# Designing a minibinder against a condensation domain-containing protein

The target is a condensation domain-containing protein from Eubacteriales, possibly just one domain of it: MLKLWGKLIKHHKIIRDAVLDTALTDDSARTVRAALNDFALALDIARPIWLPKNEADLTRFIVTRFYPDQFMESVDFDWLEIEIIGDDRKKN

The starting binder is a helical protein of 64 residues: YSESDAREAARLLAEFEDPEDALDFLVWFLQRRARRGASDSTFLRDFRRDMARYQEILRKARER

This is the structural model for those sequences.
Amino acid sequence: MLKLWGKLIKHHKIIRDAVLDTALTDDSARTVRAALNDFALALDIARPIWLPKNEADLTRFIVTRFYPDQFMESVDFDWLEIEIIGDDRKKN
Amino acid sequence: YSESDAREAARLLAEFEDPEDALDFLVWFLQRRARRGASDSTFLRDFRRDMARYQEILRKARER
């Protein structure tokens, strides 16, 4: 199980967030990509466009950001951030 | 949307280089139309326009 924390950031504050538990596939980045639709529903926003930088960021940093230029619709936040906060494969 | 519209949309989706991108676009497109209550009569017009914009965003990001 992978625990994901999605946050909408505006003026350096979290204005809305959701936590989702999702089944881990072989790749955490693909697991987050598959969860984008669930986050869009939970946060009541459009699904962002997945870009190669999002995969790279998750591989390097366990967090990725989606900026307004990755959305087909106008957004009222500065970025969407998805962070892996729990991974049953990795013990804290 | 009609069966004819669905067949044309399917042909257009084959233009994506990566089928995962095509799926992501389709999911976004259908959800947006449902949320907005969009008319079936604008389906293909909107599909072509939005697909072109979606692919342009992808292409620009890959050029970096």

The site has a basic side, formed by target R30, R33 and R47, with N37 nearby. Target loops also present hydrophobic I49, L51 and M72, and acidic E73. The binder's second helix faces the arginines, N37, M72 and E73, while its third lies along the hydrophobic residues.

All structures and changes in binding described here come from computed models of the complex, not from experiments. Each candidate is compared with the parent sequence, the best design up to that point.

## The second helix and its surroundings

With D24→W + Q31→Y, predicted affinity decreases. In the parent sequence, binder D24 forms salt bridges with target R33 and R47, and binder Q31 hydrogen-bonds to target N37. The candidate cannot be placed reliably on the target, so its contacts are unknown. Lost charge pairing and added bulk are both plausible causes.

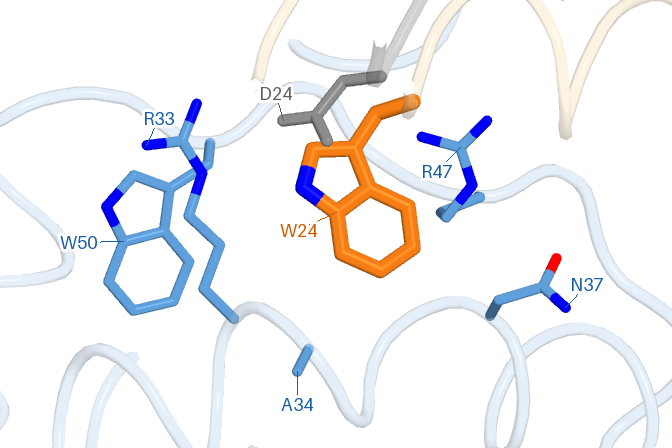
D24→W beside target R33, N37 and R47, with the old side chain gray, the new one orange and target residues blue. Throughout, dashed lines are the polar contacts of just the one model drawn; the text counts only contacts that most of the models share.

V27→T + Y54→F leaves predicted affinity about the same. Binder T27 rests against target N37, which valine only grazes. On the third helix, F54 keeps the tyrosine's packing against target I49 and M72, suggesting that the hydroxyl is dispensable.

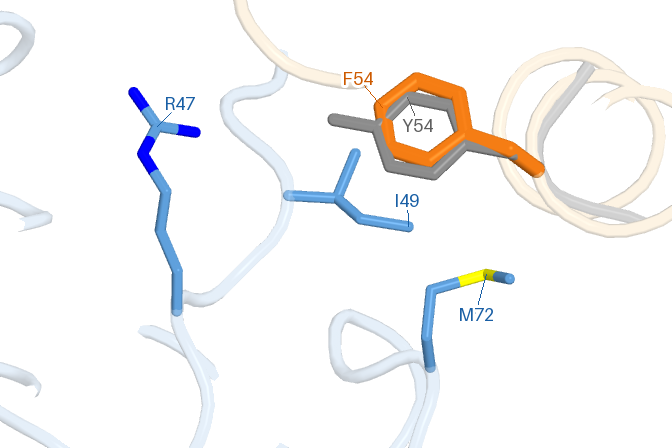
Y54→F with target R47, I49 and M72.

For R32→Q + R35→H, predicted affinity holds steady. Binder position 32 trades a salt bridge and packing with target E73 for a hydrogen bond, while position 35 has no lasting contact before or after. A neutral polar partner appears adequate for this glutamate.

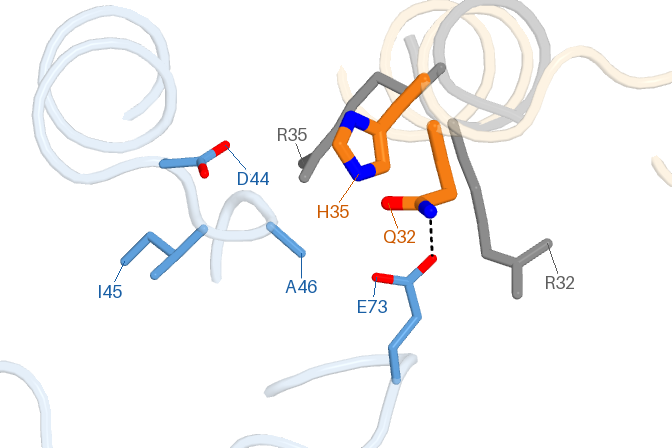
R32→Q + R35→H near target A46 and E73.

## The hydrophobic patch and the binder's periphery

R36→P + A61→M makes little difference to predicted affinity. Neither residue at binder position 36 engages the target steadily. Near the end of the third helix, M61 keeps the alanine's contact with target L51 and also reaches target D69, without evident benefit.

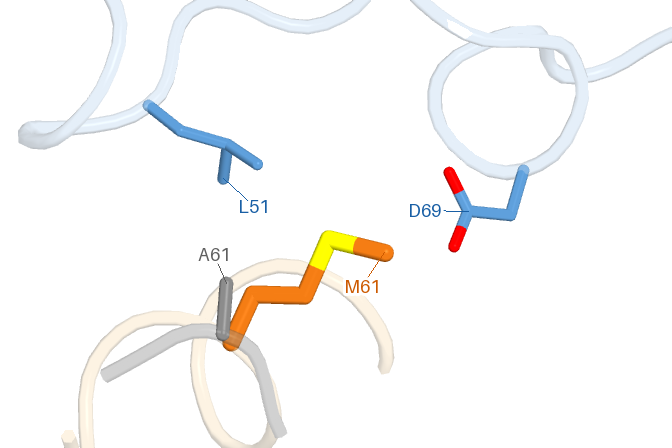
A61→M with target L51 and D69.

Predicted affinity is essentially unchanged by D24→E + A61→R. The longer binder E24 still forms salt bridges with target R33 and R47, and R61 still lies against target L51. Both substitutions preserve the existing interactions, which may explain why they are tolerated.

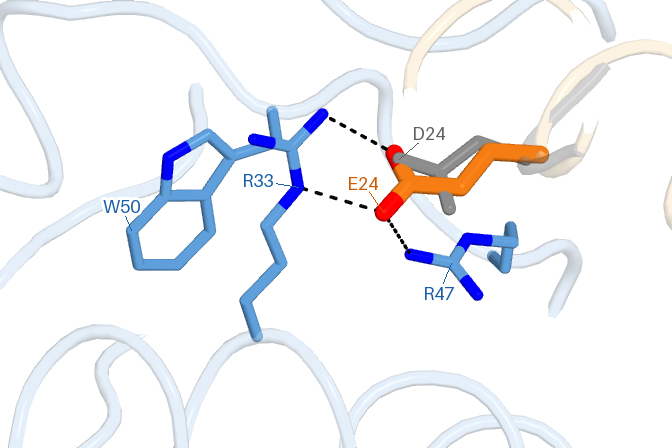
D24→E with target R33, R47 and W50.

With Y1→P + F47→L, predicted affinity increases. Neither binder position, at the N-terminus or in the third helix, touches the target consistently before or after. Binder W28 gains a hydrogen bond to target E73, so the effect may be indirect, although that bond also appears in the preceding candidate without a gain. Both substitutions enter the parent sequence.

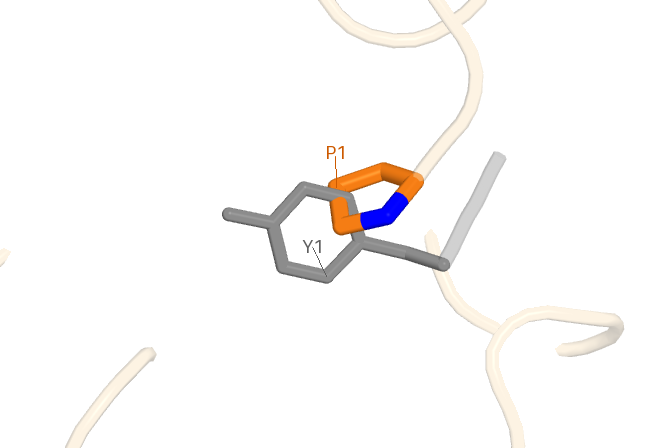
Y1→P, with no target residue close enough to draw.

Y54→L + R64→S decreases predicted affinity. Binder L54 still contacts target I49 and M72, and the C-terminal position 64 stays clear of the target. Branched leucine may fit less well than a flat ring, but the contacts do not explain the loss.

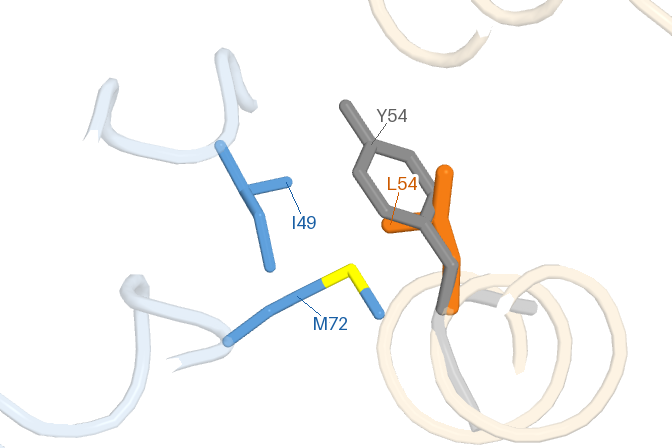
Y54→L with target I49 and M72.

## Around the target's arginines

Predicted affinity decreases with D24→G + R53→Q. Glycine gives up the salt bridges from binder position 24 to target R33 and R47, and it also tends to destabilize helices. Binder Q53 still lies against target M72 but lacks the arginine's hydrogen bond to its backbone. A new salt bridge from binder D18 to target R33 evidently does not make up the difference.

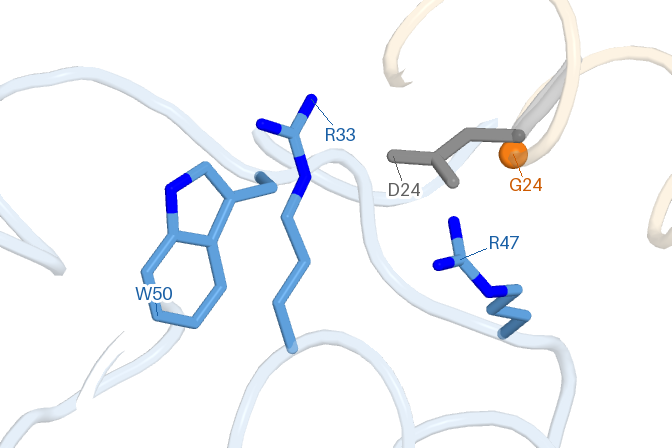
D24→G with target R33, R47 and W50.

E20→K + D50→L brings a large decrease in predicted affinity. Binder E20 pairs with target R30 and R33, whereas K20 finds no stable partner. On the third helix, L50 packs against target M72, which aspartate hardly reaches. The interface also rearranges: binder D24 loses target R33, and binder W28 loses its hydrogen bond to target E73. Repulsion between lysine and the arginines is a likely contributor.

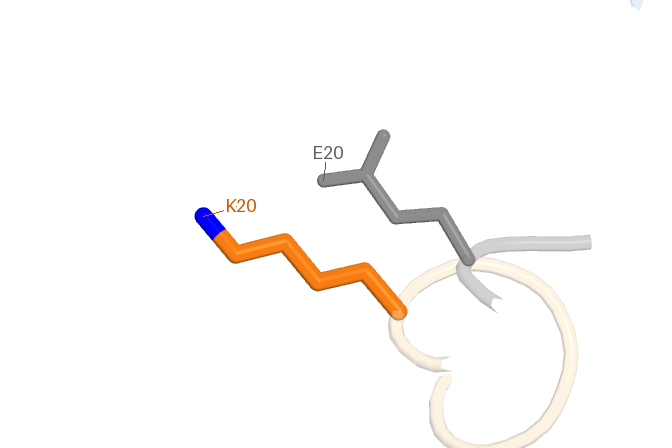
E20→K, with the old binder overlaid on the new pose and no target residue close enough to draw.

With E20→L + R53→M, predicted affinity stays about level. Binder L20 packs against target R30 in place of the salt bridges, and M53 keeps contact with target M72 without the backbone hydrogen bond. Neither polar interaction seems essential. By inference, the earlier losses owe more to G24, and to positive K20 or its companion L50, than to removing R53 or E20.

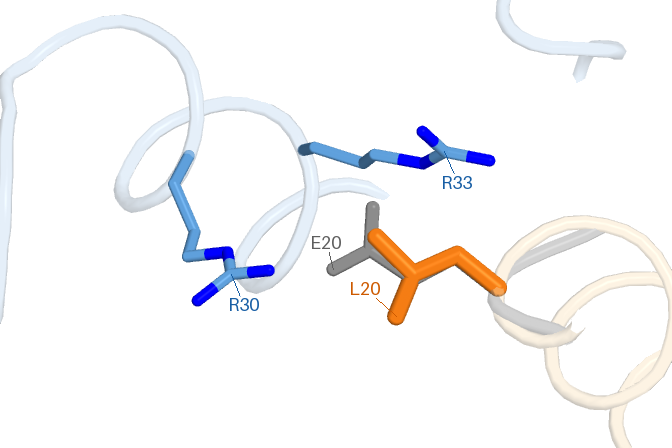
E20→L with target R30 and R33.

V27→A + Q31→S increases predicted affinity. In the parent sequence, both binder residues only brush target N37. Now A27 lightly touches target N37 and R47, and S31 has no persistent contact. Smaller side chains may let the second helix settle more comfortably, though neither can be credited alone. The pair is carried forward.

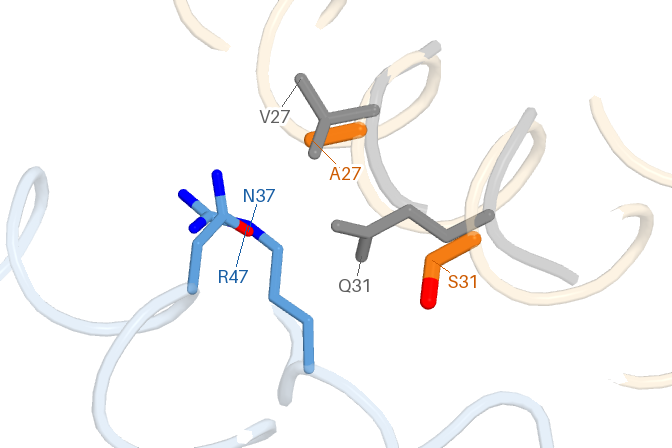
V27→A + Q31→S with target N37 and R47.

For D24→E + R62→A, predicted affinity decreases. Binder E24 retains the salt bridges to target R33 and R47, while A62, at the end of the third helix, loses a faint contact with target P52. Because E24 is tolerated in an earlier candidate, suspicion falls on the removal of R62, although the parent sequence has since changed.

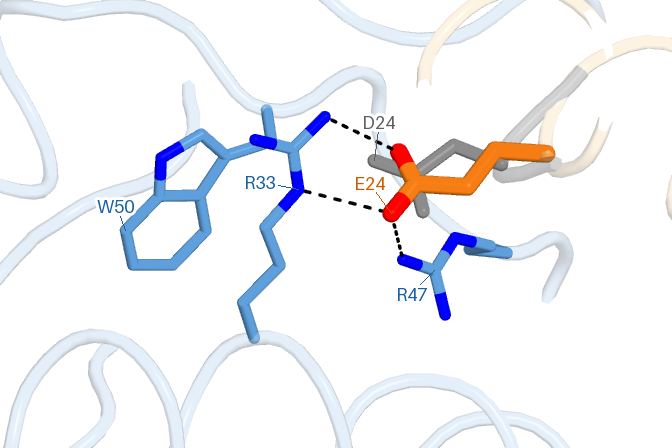
D24→E alongside target R33, R47 and W50.

## The loop surface and the interface rim

Y54→M + L58→I has no appreciable effect on predicted affinity. Binder M54 maintains the packing against target I49 and M72. Binder I58 packs on target I49, where leucine only skims I49, W50 and L51. Position 54 therefore seems not to require a ring, and flexible methionine may adapt where leucine does not.

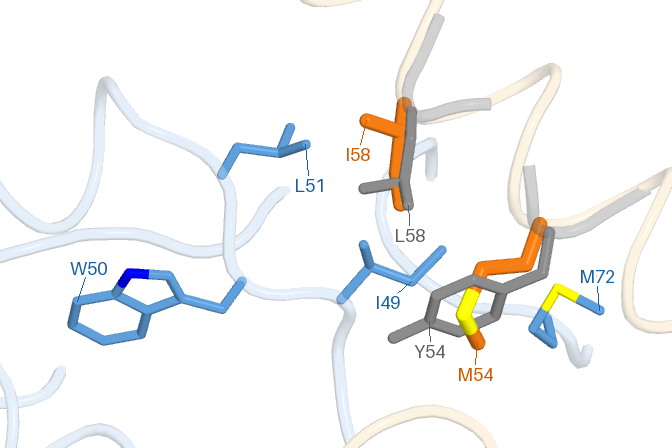
Y54→M + L58→I with target I49, W50, L51 and M72.

D21→F + R62→N decreases predicted affinity. Binder F21 replaces a salt bridge to target R33 with only glancing contact with R33 and W50. Binder N62 still grazes target P52. The lost charge pair is a reasonable explanation, but this is also another decrease that accompanies removal of R62.

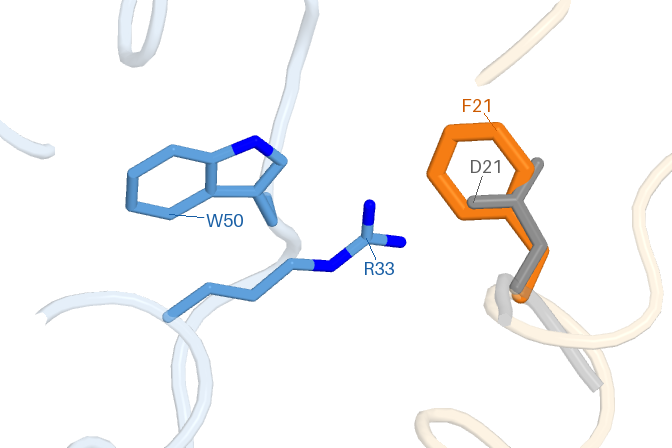
D21→F with target R33 and W50.

With A14→G + R64→Q, predicted affinity increases. Binder position 14, in the first helix, and position 64, at the C-terminus, have no steady target contact in either form, so the contacts offer no explanation. Both substitutions join the parent sequence.

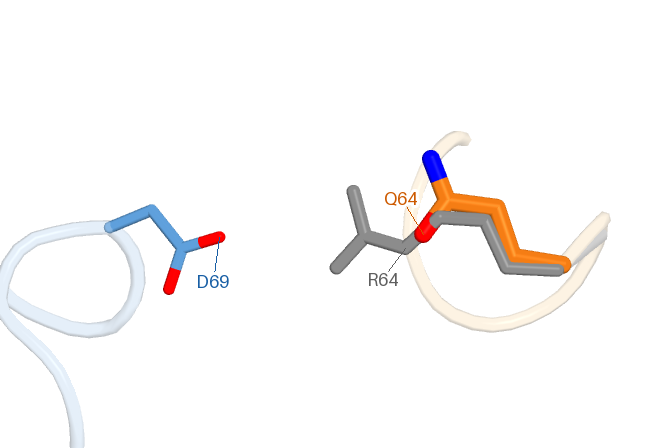
R64→Q with target D69.

Predicted affinity decreases sharply with A38→P + Y54→H. Binder H54 still touches target I49 and M72, and loop position 38 remains out of contact, but binder R32 stops packing against target E73. The more polar histidine may suit the hydrophobic patch poorly, or proline may distort the loop after the second helix.

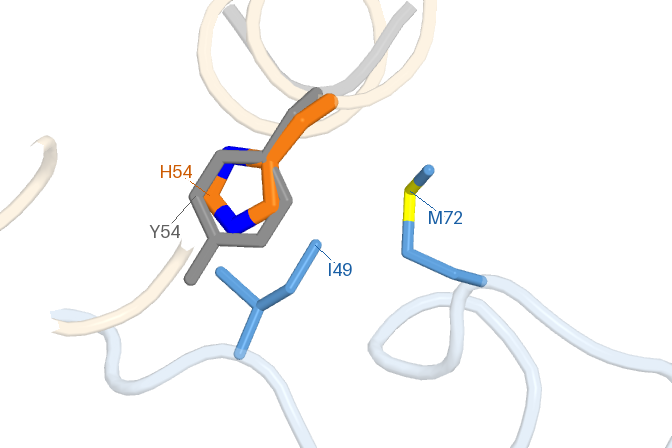
Y54→H with target I49 and M72.

W28→F + Q55→I decreases predicted affinity. Binder W28 packs against target M72 and E73 and hydrogen-bonds to E73. Phenylalanine, which has no ring NH to donate, packs against target R47 and M72 instead. Binder R32 loses its packing on target E73, and R35 its salt bridge, although R36 gains one. Binder position 55 has no steady contact either way, making the tryptophan the likelier source of the loss.

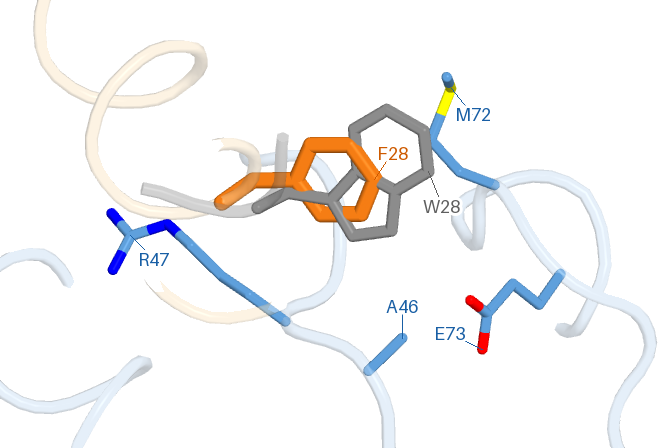
W28→F with target A46, R47, M72 and E73.

## The whole interface

The best design carries Y1→P + A14→G + V27→A + Q31→S + F47→L + R64→Q: PSESDAREAARLLGEFEDPEDALDFLAWFLSRRARRGASDSTFLRDLRRDMARYQEILRKAREQ

Its predicted affinity is far higher than that of the starting binder, and its interface is modelled with confidence. None of the retained substitutions makes a firm target contact, so their benefit is probably indirect.

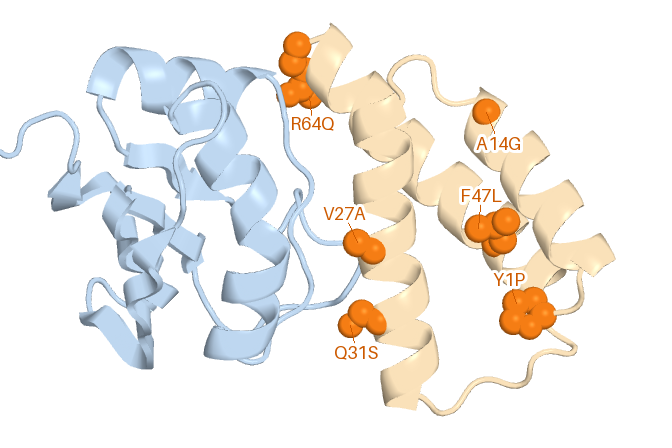
The final complex, with the target pale blue, the binder pale orange and side chains that differ from the start as orange spheres.

Since substitutions come in pairs, preferences at single positions remain inferences. The predictions favor acidic residues at binder positions 21 and 24, facing target R33 and, for position 24, R47. Binder position 20 accepts glutamate or leucine, while 27 and 31 do well with small side chains near target N37. Tryptophan is favored at binder position 28, spanning target M72 and E73, with polar partners for E73 nearby, such as binder R32 and R35.

Along the third helix, the models favor nonpolar packing against target I49, L51 and M72. This comes from tyrosine, phenylalanine or methionine at binder position 54, supported by R53, I57, L58 and A61. Binder R62 seems worth keeping. The predictions argue against lysine at binder position 20, glycine or tryptophan at 24, phenylalanine at 21 or 28, and leucine or histidine at 54.